# Questions and answers on a nanobody against a phage protein

What does this binder cover? The target is a bacteriophage protein from Mycobacteroides abscessus, and the binder is a nanobody whose three CDR loops lie over a group of the target's strands and one neighboring loop. The strands offer tryptophans, a valine and several lysines, while the loop brings a mix of charged and small residues. A good binder here has to satisfy both greasy and polar ground.

Target sequence: MRIAVLSRLAGEVAISEVPVPTELAKGERHSNTAPQYVLDGAQFWYHTRDPKKGFVWKTTTNPNELIYWCIDDVARGLAWRWTQQAATYKTMPPAMAQRTLWAPYWQLLMNALDTKWGAITGRNIRGLL

Starting binder sequence: DVQLVESGGGLVNPGGSLRLSCAASGRTTSTFVTGWFRQAPGKEREFVVAIFLFDATHDAVSLEGRFTISRDNAKNTVYLQINSLRPEDTAVYYCASRTSLRVFRVDNPDDYDYWGQGTLVTVSS

The two are predicted to dock like this:
């Protein structure tokens, strides 16, 4: 439900065009190819590509924080594809596209789902850009 | 206050196999990930493979699955099985471990807290 709403808001970008996080099974091999999460009792682990740091592992005991990380990654991907659809994108310097299209789109998608999530994403974007 | 000791290095022929060991002692119960790195002469330390407390493993993509990590919790020992050895695998192999829960990169040596002294693997050319 939430992901379908994001796709519709993001200029009809299909979810299949962006990486969607999946569960990594115990004993499974993993590499820096896709976002994945681990449910280890009350400890949740997440592997994803951070735009500034590259591929990272992080952990939380809060299931809502894990859900936020997963959905934020989808929104980030949708926002980027949405940015690439803009008529002005091809003539825009990359840094300007990031600040004036990608970042506002990304935060807009997260705000539409939860205003607290939008606030968190907004703070993270300011540290990034 | 974790000590790591590698063993099992030596001279091997191309195409051969070798198993390295990393014996851990001290306060090992807080270790979340143990990794293997290697450093060839004149090169920077390179990530090979890691194993997490939850038994998932994380490989360097460039090594094509020739390196397999496993763990024996009863012996507090992590193993690196190296198959189809090539001359370019010649390096000092280090094990490293991490106890912090902060965000980290599995392939960044600076994110590991404890290091062994290394064991030399030489593959004849």
């Amino acid at each position: 439900m939430r992901i379908a709403v994001l796709s519709r808001l993001a200029g009809e970008v299909a979810i299949s065009e962006v990486p969607v996080p999946t569960e990594l099974a115990k004993g499974e091999r993993h590499s820096n190819t896709a976002p994945q999460y681990v449910l280890d009792g009350a400890q949740f682990w997440y592997h994803t590509r951070d735009p500034k740091k590259g591929f990272v592992w992080k952990t939380t005991t809060n299931p809502n924080e894990l859900i936020y990380w997963c959905i934020d990654d989808v929104a980030r991907g949708l926002a980027w594809r949405w940015t690439q659809q803009a008529a002005t994108y091809k003539t825009m310097p990359p840094a300007m596209a990031q600040r004036t299209l990608w970042a506002p789109y990304w935060q807009l998608l997260m705000n539409a789902l939860d205003t607290k999530w939008g606030a968190i994403t907004g703070r993270n974007i300011r540290g990034l850009l | 206050d974790v000590q790591l000791v590698e063993s099992g290095g030596g001279l091997v022929n191309p195409g051969g196999s070798l198993r390295l060991s990393c014996a851990a002692s001290g306060r090992t119960t807080s270790t979340f990930v143990t990794g293997w790195f290697r450093q060839a002469p004149g090169k920077e330390r390179e990530f090979v493979v890691a194993i997490f407390l939850f038994d998932a493993t994380h490989d360097a993509v460039s090594l094509e699955g020739r390196f397999t990590i496993s763990r024996d919790n009863a012996k507090n020992t992590v193993y690196l099985q190296i198959n189809s050895l090539r001359p370019e695998d010649t390096a000092v192999y280090y094990c490293a471990s991490r106890t912090s829960l902060r965000v980290f990169r599995v392939d960044n040596p600076d994110d590991y807290d404890y290091w062994g002294q290394g064991t030399l693997v030489t593959v004849s050319s």

Residues are numbered sequentially along each chain, so the nanobody numbers follow no antibody scheme.

How does the starting binder sit? In CDR1, F32 packs on target W45. In CDR2, F52 and F54 lean on W57, with F54 also reaching V38 and W45. A56 rests on L24, and D59 forms a salt bridge with R29. In CDR3, L101, V103 and F104 cover W45, V56, W57, K58 and T59, and R105 bonds to the backbone of K53.

Nothing here was measured: the structures and the shifts in binding are all computed predictions, and whether any of these designs really binds is unknown. Each round tests its swaps on the current lead, which at first is the starting binder.

## 1. L53S/H58Q

Where is the L53S/H58Q variant, with two swaps in CDR2, predicted to stand relative to the current lead in binding the target?

Result: Ahead of it, by prediction, so both swaps are carried forward. L53 has no steady target contact, and S53 only grazes D40. H58 packs on H30, S31 and H47 and bonds to N32 and W57; Q58 keeps both hydrogen bonds and the H30 contact but gives up S31 and H47. Elsewhere, R105 now packs on K53, while D59 loses a backbone bond with H30. One possible reason is that serine suits a spot where leucine finds no greasy partner, but the two swaps come together and neither can claim the gain.

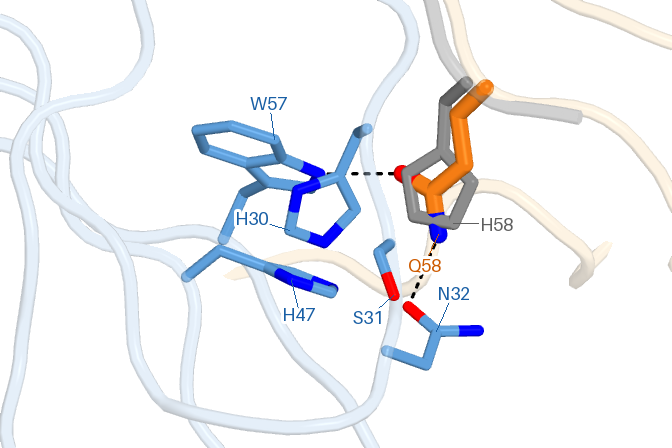
Close-up of H58Q, with the old side chain in gray, the new one in orange and target residues H30, S31, N32, H47 and W57 in blue. These views use one predicted model apiece and draw its polar contacts as dashes; the description keeps to bonds found in a majority of the models.

## 2. F54H/V103Y

Does the F54H/V103Y variant, with one swap in CDR2 and one in CDR3, lose predicted affinity for the target?

Result: Yes, a large loss is predicted, and the current lead stays. F54 packs on V38, W45 and W57, and V103 packs on V56 and K58. Neither H54 nor Y103 is placed reliably by the model, so their new contacts can't be read. Histidine is more polar than phenylalanine and may suit this greasy patch less well, though the pair doesn't show which swap does the harm.

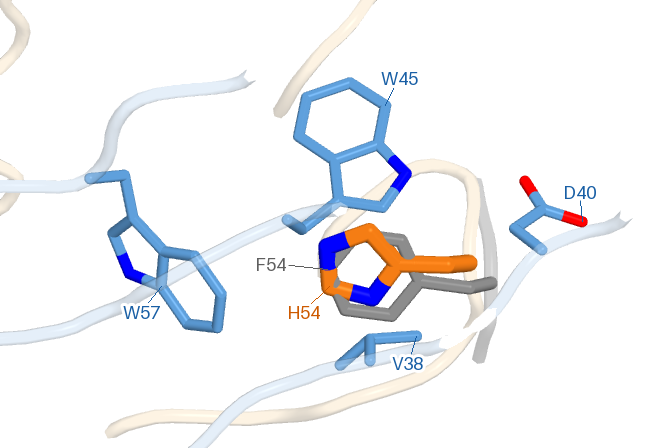
Close-up of F54H, with target residues V38, D40, W45 and W57.

## 3. F32L

What is the predicted effect of F32L, a CDR1 swap, on binding to the target?

Result: Neutral, as far as the prediction can tell, so F32 remains in the lead. F32 packs on W45, and L32 does the same. L101 in CDR3 gives up its own contact with W45 along the way. The likely reading is that W45 needs a greasy neighbor here, but not necessarily an aromatic one.

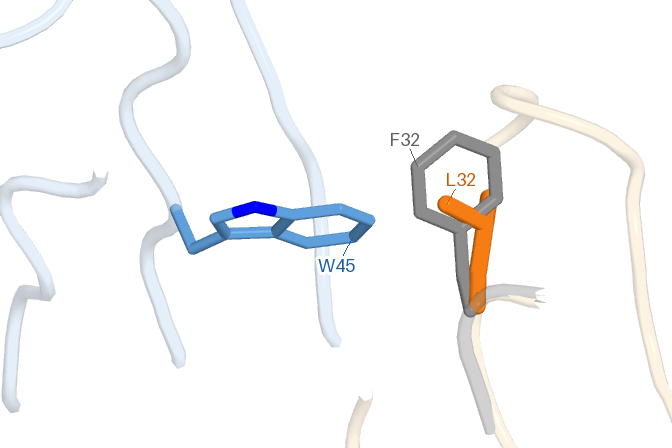
Close-up of F32L, with target residue W45.

## 4. Q58G/R105Y

Would you expect Q58G/R105Y, which changes CDR2 and CDR3 together, to help this binder engage the target?

Result: No, it is predicted to hinder engagement severely, and the lead is unchanged. Q58 packs on H30 and bonds to N32 and W57. The R105 side chain bonds to the backbone of K53 and packs on that residue. The model gives no dependable position for G58 or Y105. Glycine has no side chain to replace glutamine's bonds, which may be part of the cost, but the round can't separate that from the loss of arginine.

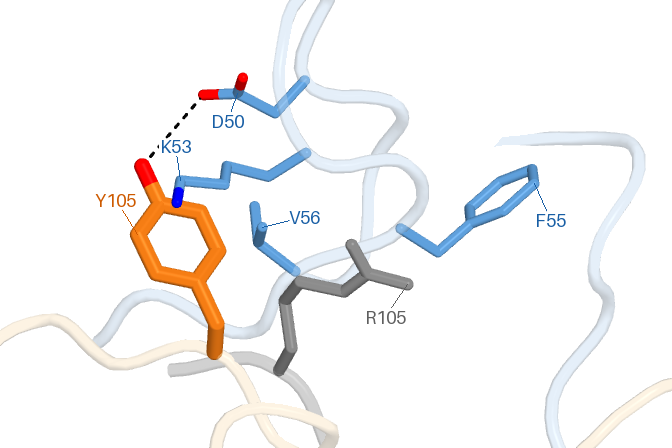
Close-up of R105Y, with target residues D50, K53, F55 and V56.

## 5. R102S

Assess whether R102S, a CDR3 swap, damages predicted binding to the target.

Result: It doesn't; binding is predicted to improve, and S102 joins the lead. R102 makes only marginal contact with W57, and S102 does no more. The contacts therefore don't explain the gain. What can be said is that a long, charged side chain isn't needed at this position.

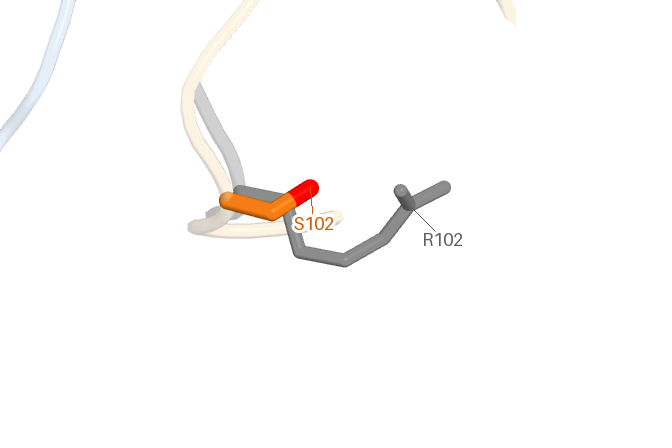
Close-up of R102S, where no target residue is close enough to be drawn.

## 6. F54Y/T57E

How is binding predicted to shift, if at all, with the F54Y/T57E variant, both swaps being in CDR2?

Result: It shifts sharply downward, by prediction, and the current lead holds. F54 packs on V38, D40, W45 and W57. Y54 keeps V38 and W45, loses D40 and W57, and gains both packing and a hydrogen bond with H30. Position 57 keeps its backbone bond with H30 and adds one with E28. The whole pose moves: V106 picks up W57, while Q58 loses its bond to it. The acidic E57 may sit poorly near the target's own E28, but with two swaps at once that remains a guess.

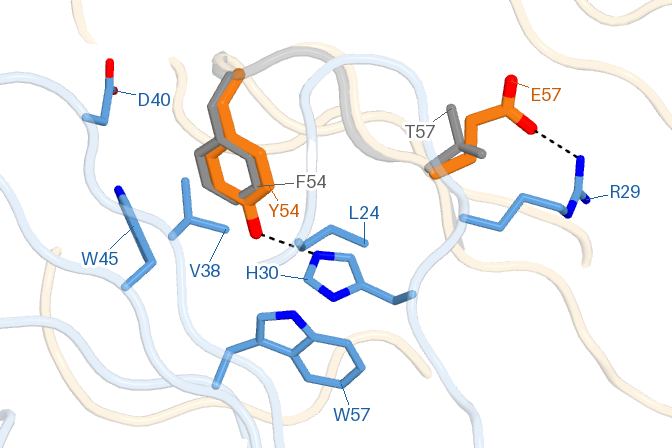
Close-up of F54Y and T57E, with target residues L24, R29, H30, V38, D40, W45 and W57.

## 7. F54M

Where would you place the F54M variant, a single CDR2 swap, against the current lead in predicted binding?

Result: Level with it, by prediction, so F54 stays. The phenylalanine packs on V38, D40, W45 and W57. M54 holds on to V38 and D40 but lets go of both tryptophans, while neighboring S53 gains a hydrogen bond to D40. Methionine is also greasy, which may be why the position tolerates it.

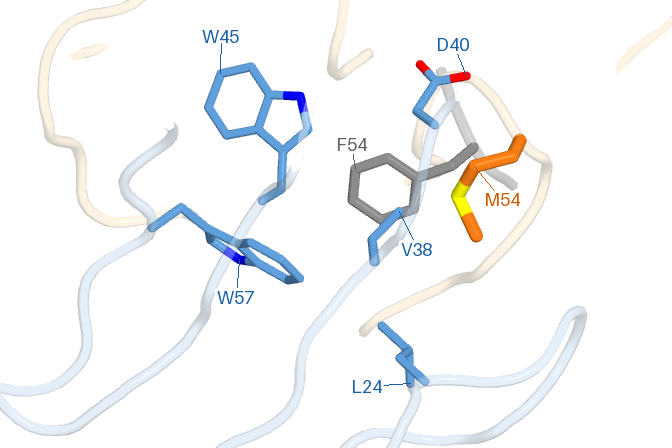
Close-up of F54M, with target residues L24, V38, D40, W45 and W57.

## 8. V103M/F104L

Does the V103M/F104L variant, with adjacent swaps in CDR3, lose predicted affinity for the target?

Result: Yes, and the predicted loss is large; neither swap is kept. V103 packs on V56 and K58, whereas M103 packs on V56 and K53. F104 packs on W57 and shares a backbone bond with it; L104 keeps the bond but not the packing. L101 also loses T59, and R105 loses its bond to the K53 backbone. The missing aromatic contact with W57 is a plausible cause, though the two swaps can't be told apart here.

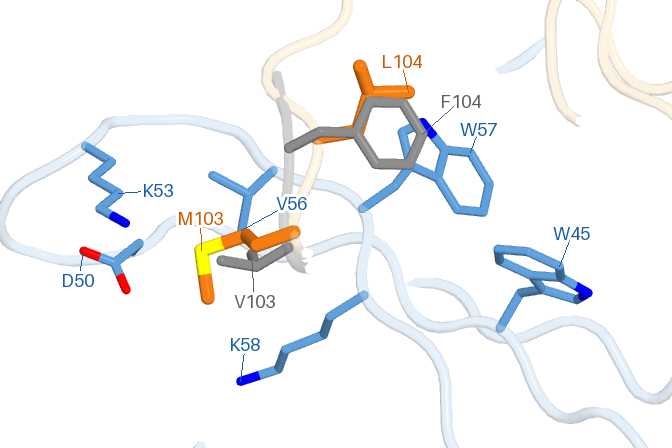
Close-up of V103M and F104L, with target residues W45, D50, K53, V56, W57 and K58.

## 9. D55S/F104Y

What is the predicted effect of D55S/F104Y, one swap in CDR2 and one in CDR3?

Result: Negative, and strongly so by prediction, which leaves the lead as it is. D55 just grazes G27, while S55 packs on K26. Y104 keeps both the packing on W57 and the backbone bond with it. The listed contacts thus don't account for the drop. Tyrosine's extra hydroxyl may be unwelcome in greasy surroundings, but that is only an inference, and D55S changes at the same time.

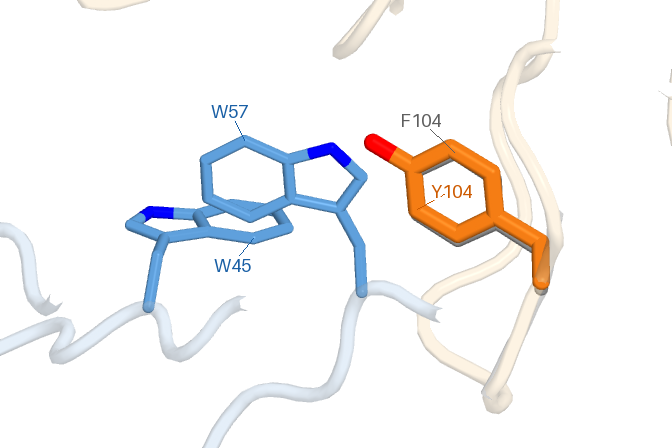
Close-up of F104Y, with target residues W45 and W57.

## 10. A56N

Would you expect A56N, in CDR2, to help this binder engage the target?

Result: Yes, it is predicted to help, and N56 enters the current lead. A56 packs on L24 and does nothing more. N56 keeps that contact, and its side chain adds hydrogen bonds to the backbone of A25 and E28. Those new polar contacts are the likely source of the gain, since alanine's side chain can't form hydrogen bonds.

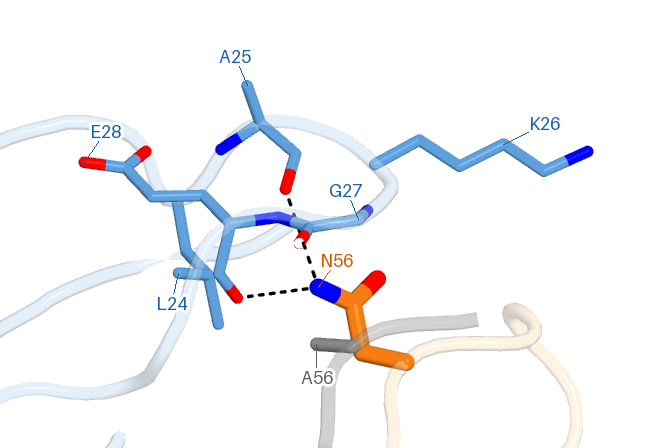
Close-up of A56N, with target residues L24, A25, K26, G27 and E28.

## 11. V103I

Assess whether V103I, a CDR3 swap, damages predicted binding to the target.

Result: It doesn't; binding is predicted to hold steady, and V103 is retained. Both V103 and I103 pack on V56 and K58. The two side chains are similarly greasy and differ little in size, which probably explains why the swap makes no clear difference.

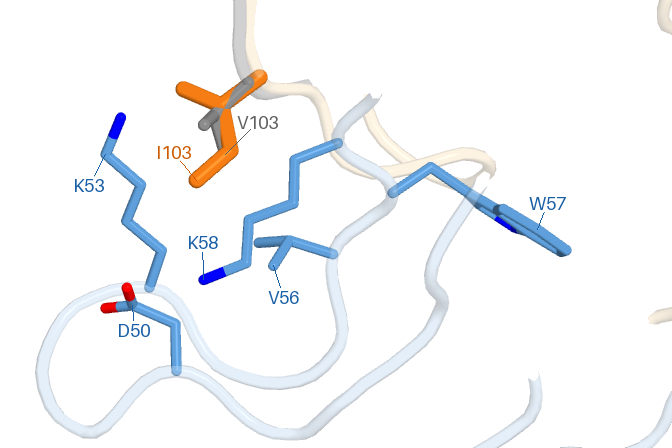
Close-up of V103I, with target residues D50, K53, V56, W57 and K58.

## 12. L101P

Could you say how predicted binding shifts, if at all, with the L101P variant in CDR3?

Result: It shifts downward, by prediction, and the lead keeps L101. The leucine packs on T59, while P101 makes only slight contact with it. Proline is smaller than leucine, so lost greasy contact is a reasonable explanation.

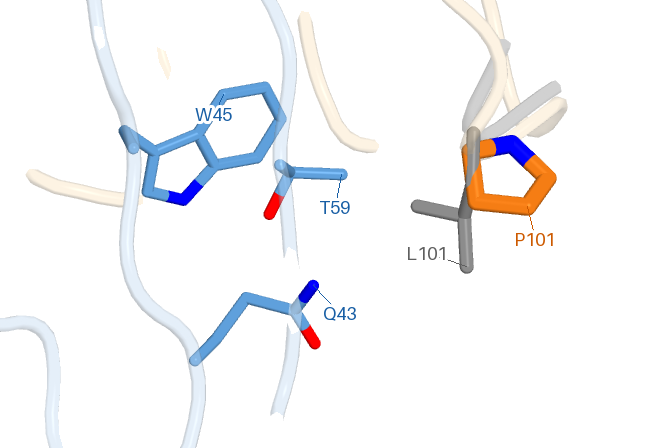
Close-up of L101P, with target residues Q43, W45 and T59.

## 13. D55G

Where does the D55G variant, a CDR2 swap, stand against the current lead in predicted binding?

Result: Level with it, by prediction, and D55 stays in place. In the current lead, D55 packs on K26 and forms a salt bridge with it. G55 has no steady contact with the target at all. The charge pair therefore seems to add little overall, even though opposite charges attract.

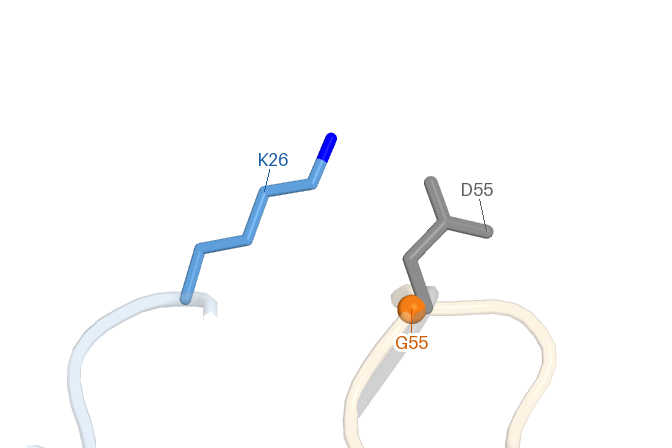
Close-up of D55G, with target residue K26.

## 14. F104V

Does the F104V variant, a lone CDR3 swap, lose predicted affinity for the target?

Result: Yes, a large loss is predicted, and F104 remains. It packs on W45 and W57 and shares a backbone bond with W57. The model can't place V104 reliably, so what replaces those contacts is unclear. Valine is smaller and not aromatic, which may leave the tryptophans poorly covered. This time position 104 changes alone, so the loss belongs to this swap.

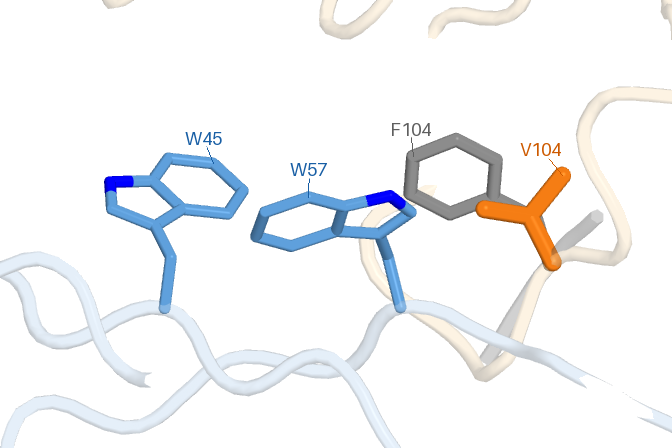
Close-up of F104V, with target residues W45 and W57.

## 15. N56W

What is the predicted effect of N56W, in CDR2, on binding to the target?

Result: Negative, by prediction, so N56 is kept. The asparagine packs on L24 and bonds to the backbone of A25 and E28. W56 keeps L24 and the E28 bond, adds packing on H30 and W57, and loses the bond to A25. More packing doesn't pay here, perhaps because a small polar side chain fits this spot better than a bulky one.

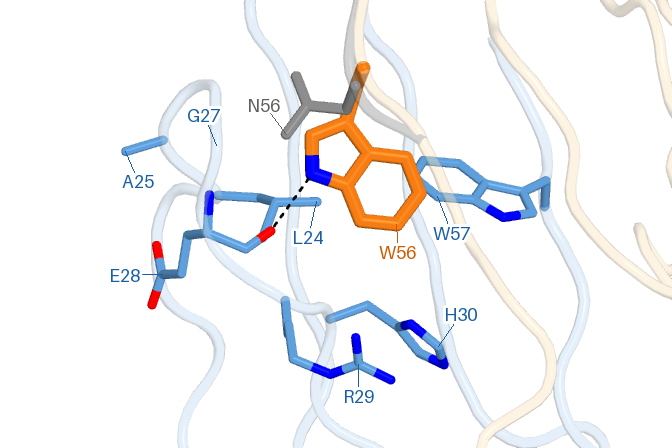
Close-up of N56W, with target residues L24, A25, G27, E28, R29, H30 and W57.

## 16. R105W

Would you expect R105W, in CDR3, to help this binder engage the target?

Result: No, it is predicted to hinder engagement badly, and R105 stays. The arginine packs on K53, and its side chain bonds to that residue's backbone. W105 has no trustworthy placement in the model. The loss of a long, polar, charged side chain is the likely problem, and here the swap is tested by itself.

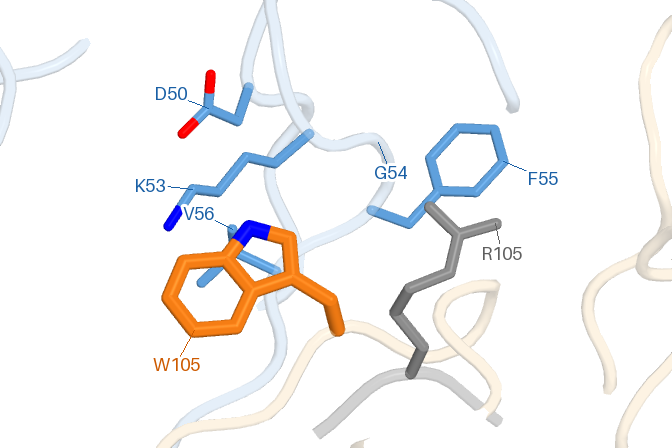
Close-up of R105W, with target residues D50, K53, G54, F55 and V56.

## Which design leads after the last round?

The lead carries L53S, H58Q, R102S and A56N, and is predicted to bind far better than the starting binder. Its modelled interface earns only moderate confidence.

Final binder sequence: DVQLVESGGGLVNPGGSLRLSCAASGRTTSTFVTGWFRQAPGKEREFVVAIFSFDNTQDAVSLEGRFTISRDNAKNTVYLQINSLRPEDTAVYYCASRTSLSVFRVDNPDDYDYWGQGTLVTVSS

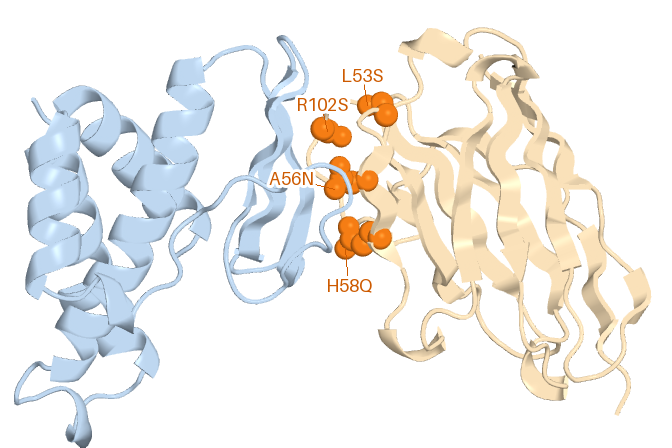
The whole final complex, target in pale blue and binder in pale orange, with the side chains that differ from the start as orange spheres.

## What does this target want from a binder?

The predictions favor an aromatic anchor on W45 and W57, and F104 is the clearest case. Valine alone is costly there, and leucine and tyrosine also fare badly, though each of those comes with a second swap. Phenylalanine is the safe choice.

Next to it, the predictions favor arginine at 105, bonded to the backbone of K53. Tryptophan alone loses heavily, and tyrosine does too alongside Q58G, so aromatic replacements are best avoided.

Around these two, greasy side chains suffice. Position 32 accepts phenylalanine or leucine, 54 accepts phenylalanine or methionine, and 103 accepts valine or isoleucine. Histidine and tyrosine at 54 appear only in losing pairs, so the doubt about them remains. At 101, leucine is favored over proline.

Near the target's loop, the predictions favor a compact polar side chain at 56: asparagine does better than both alanine and tryptophan. Serine is favored over arginine at 102, for reasons the contacts don't reveal. S53 and Q58 are favored as a pair, with their shares unknown. The acid at 55 looks dispensable, since glycine does as well.

F52 on W57 and D59 with R29 are part of the modelled interface too, but no round changes them, so their importance is untested.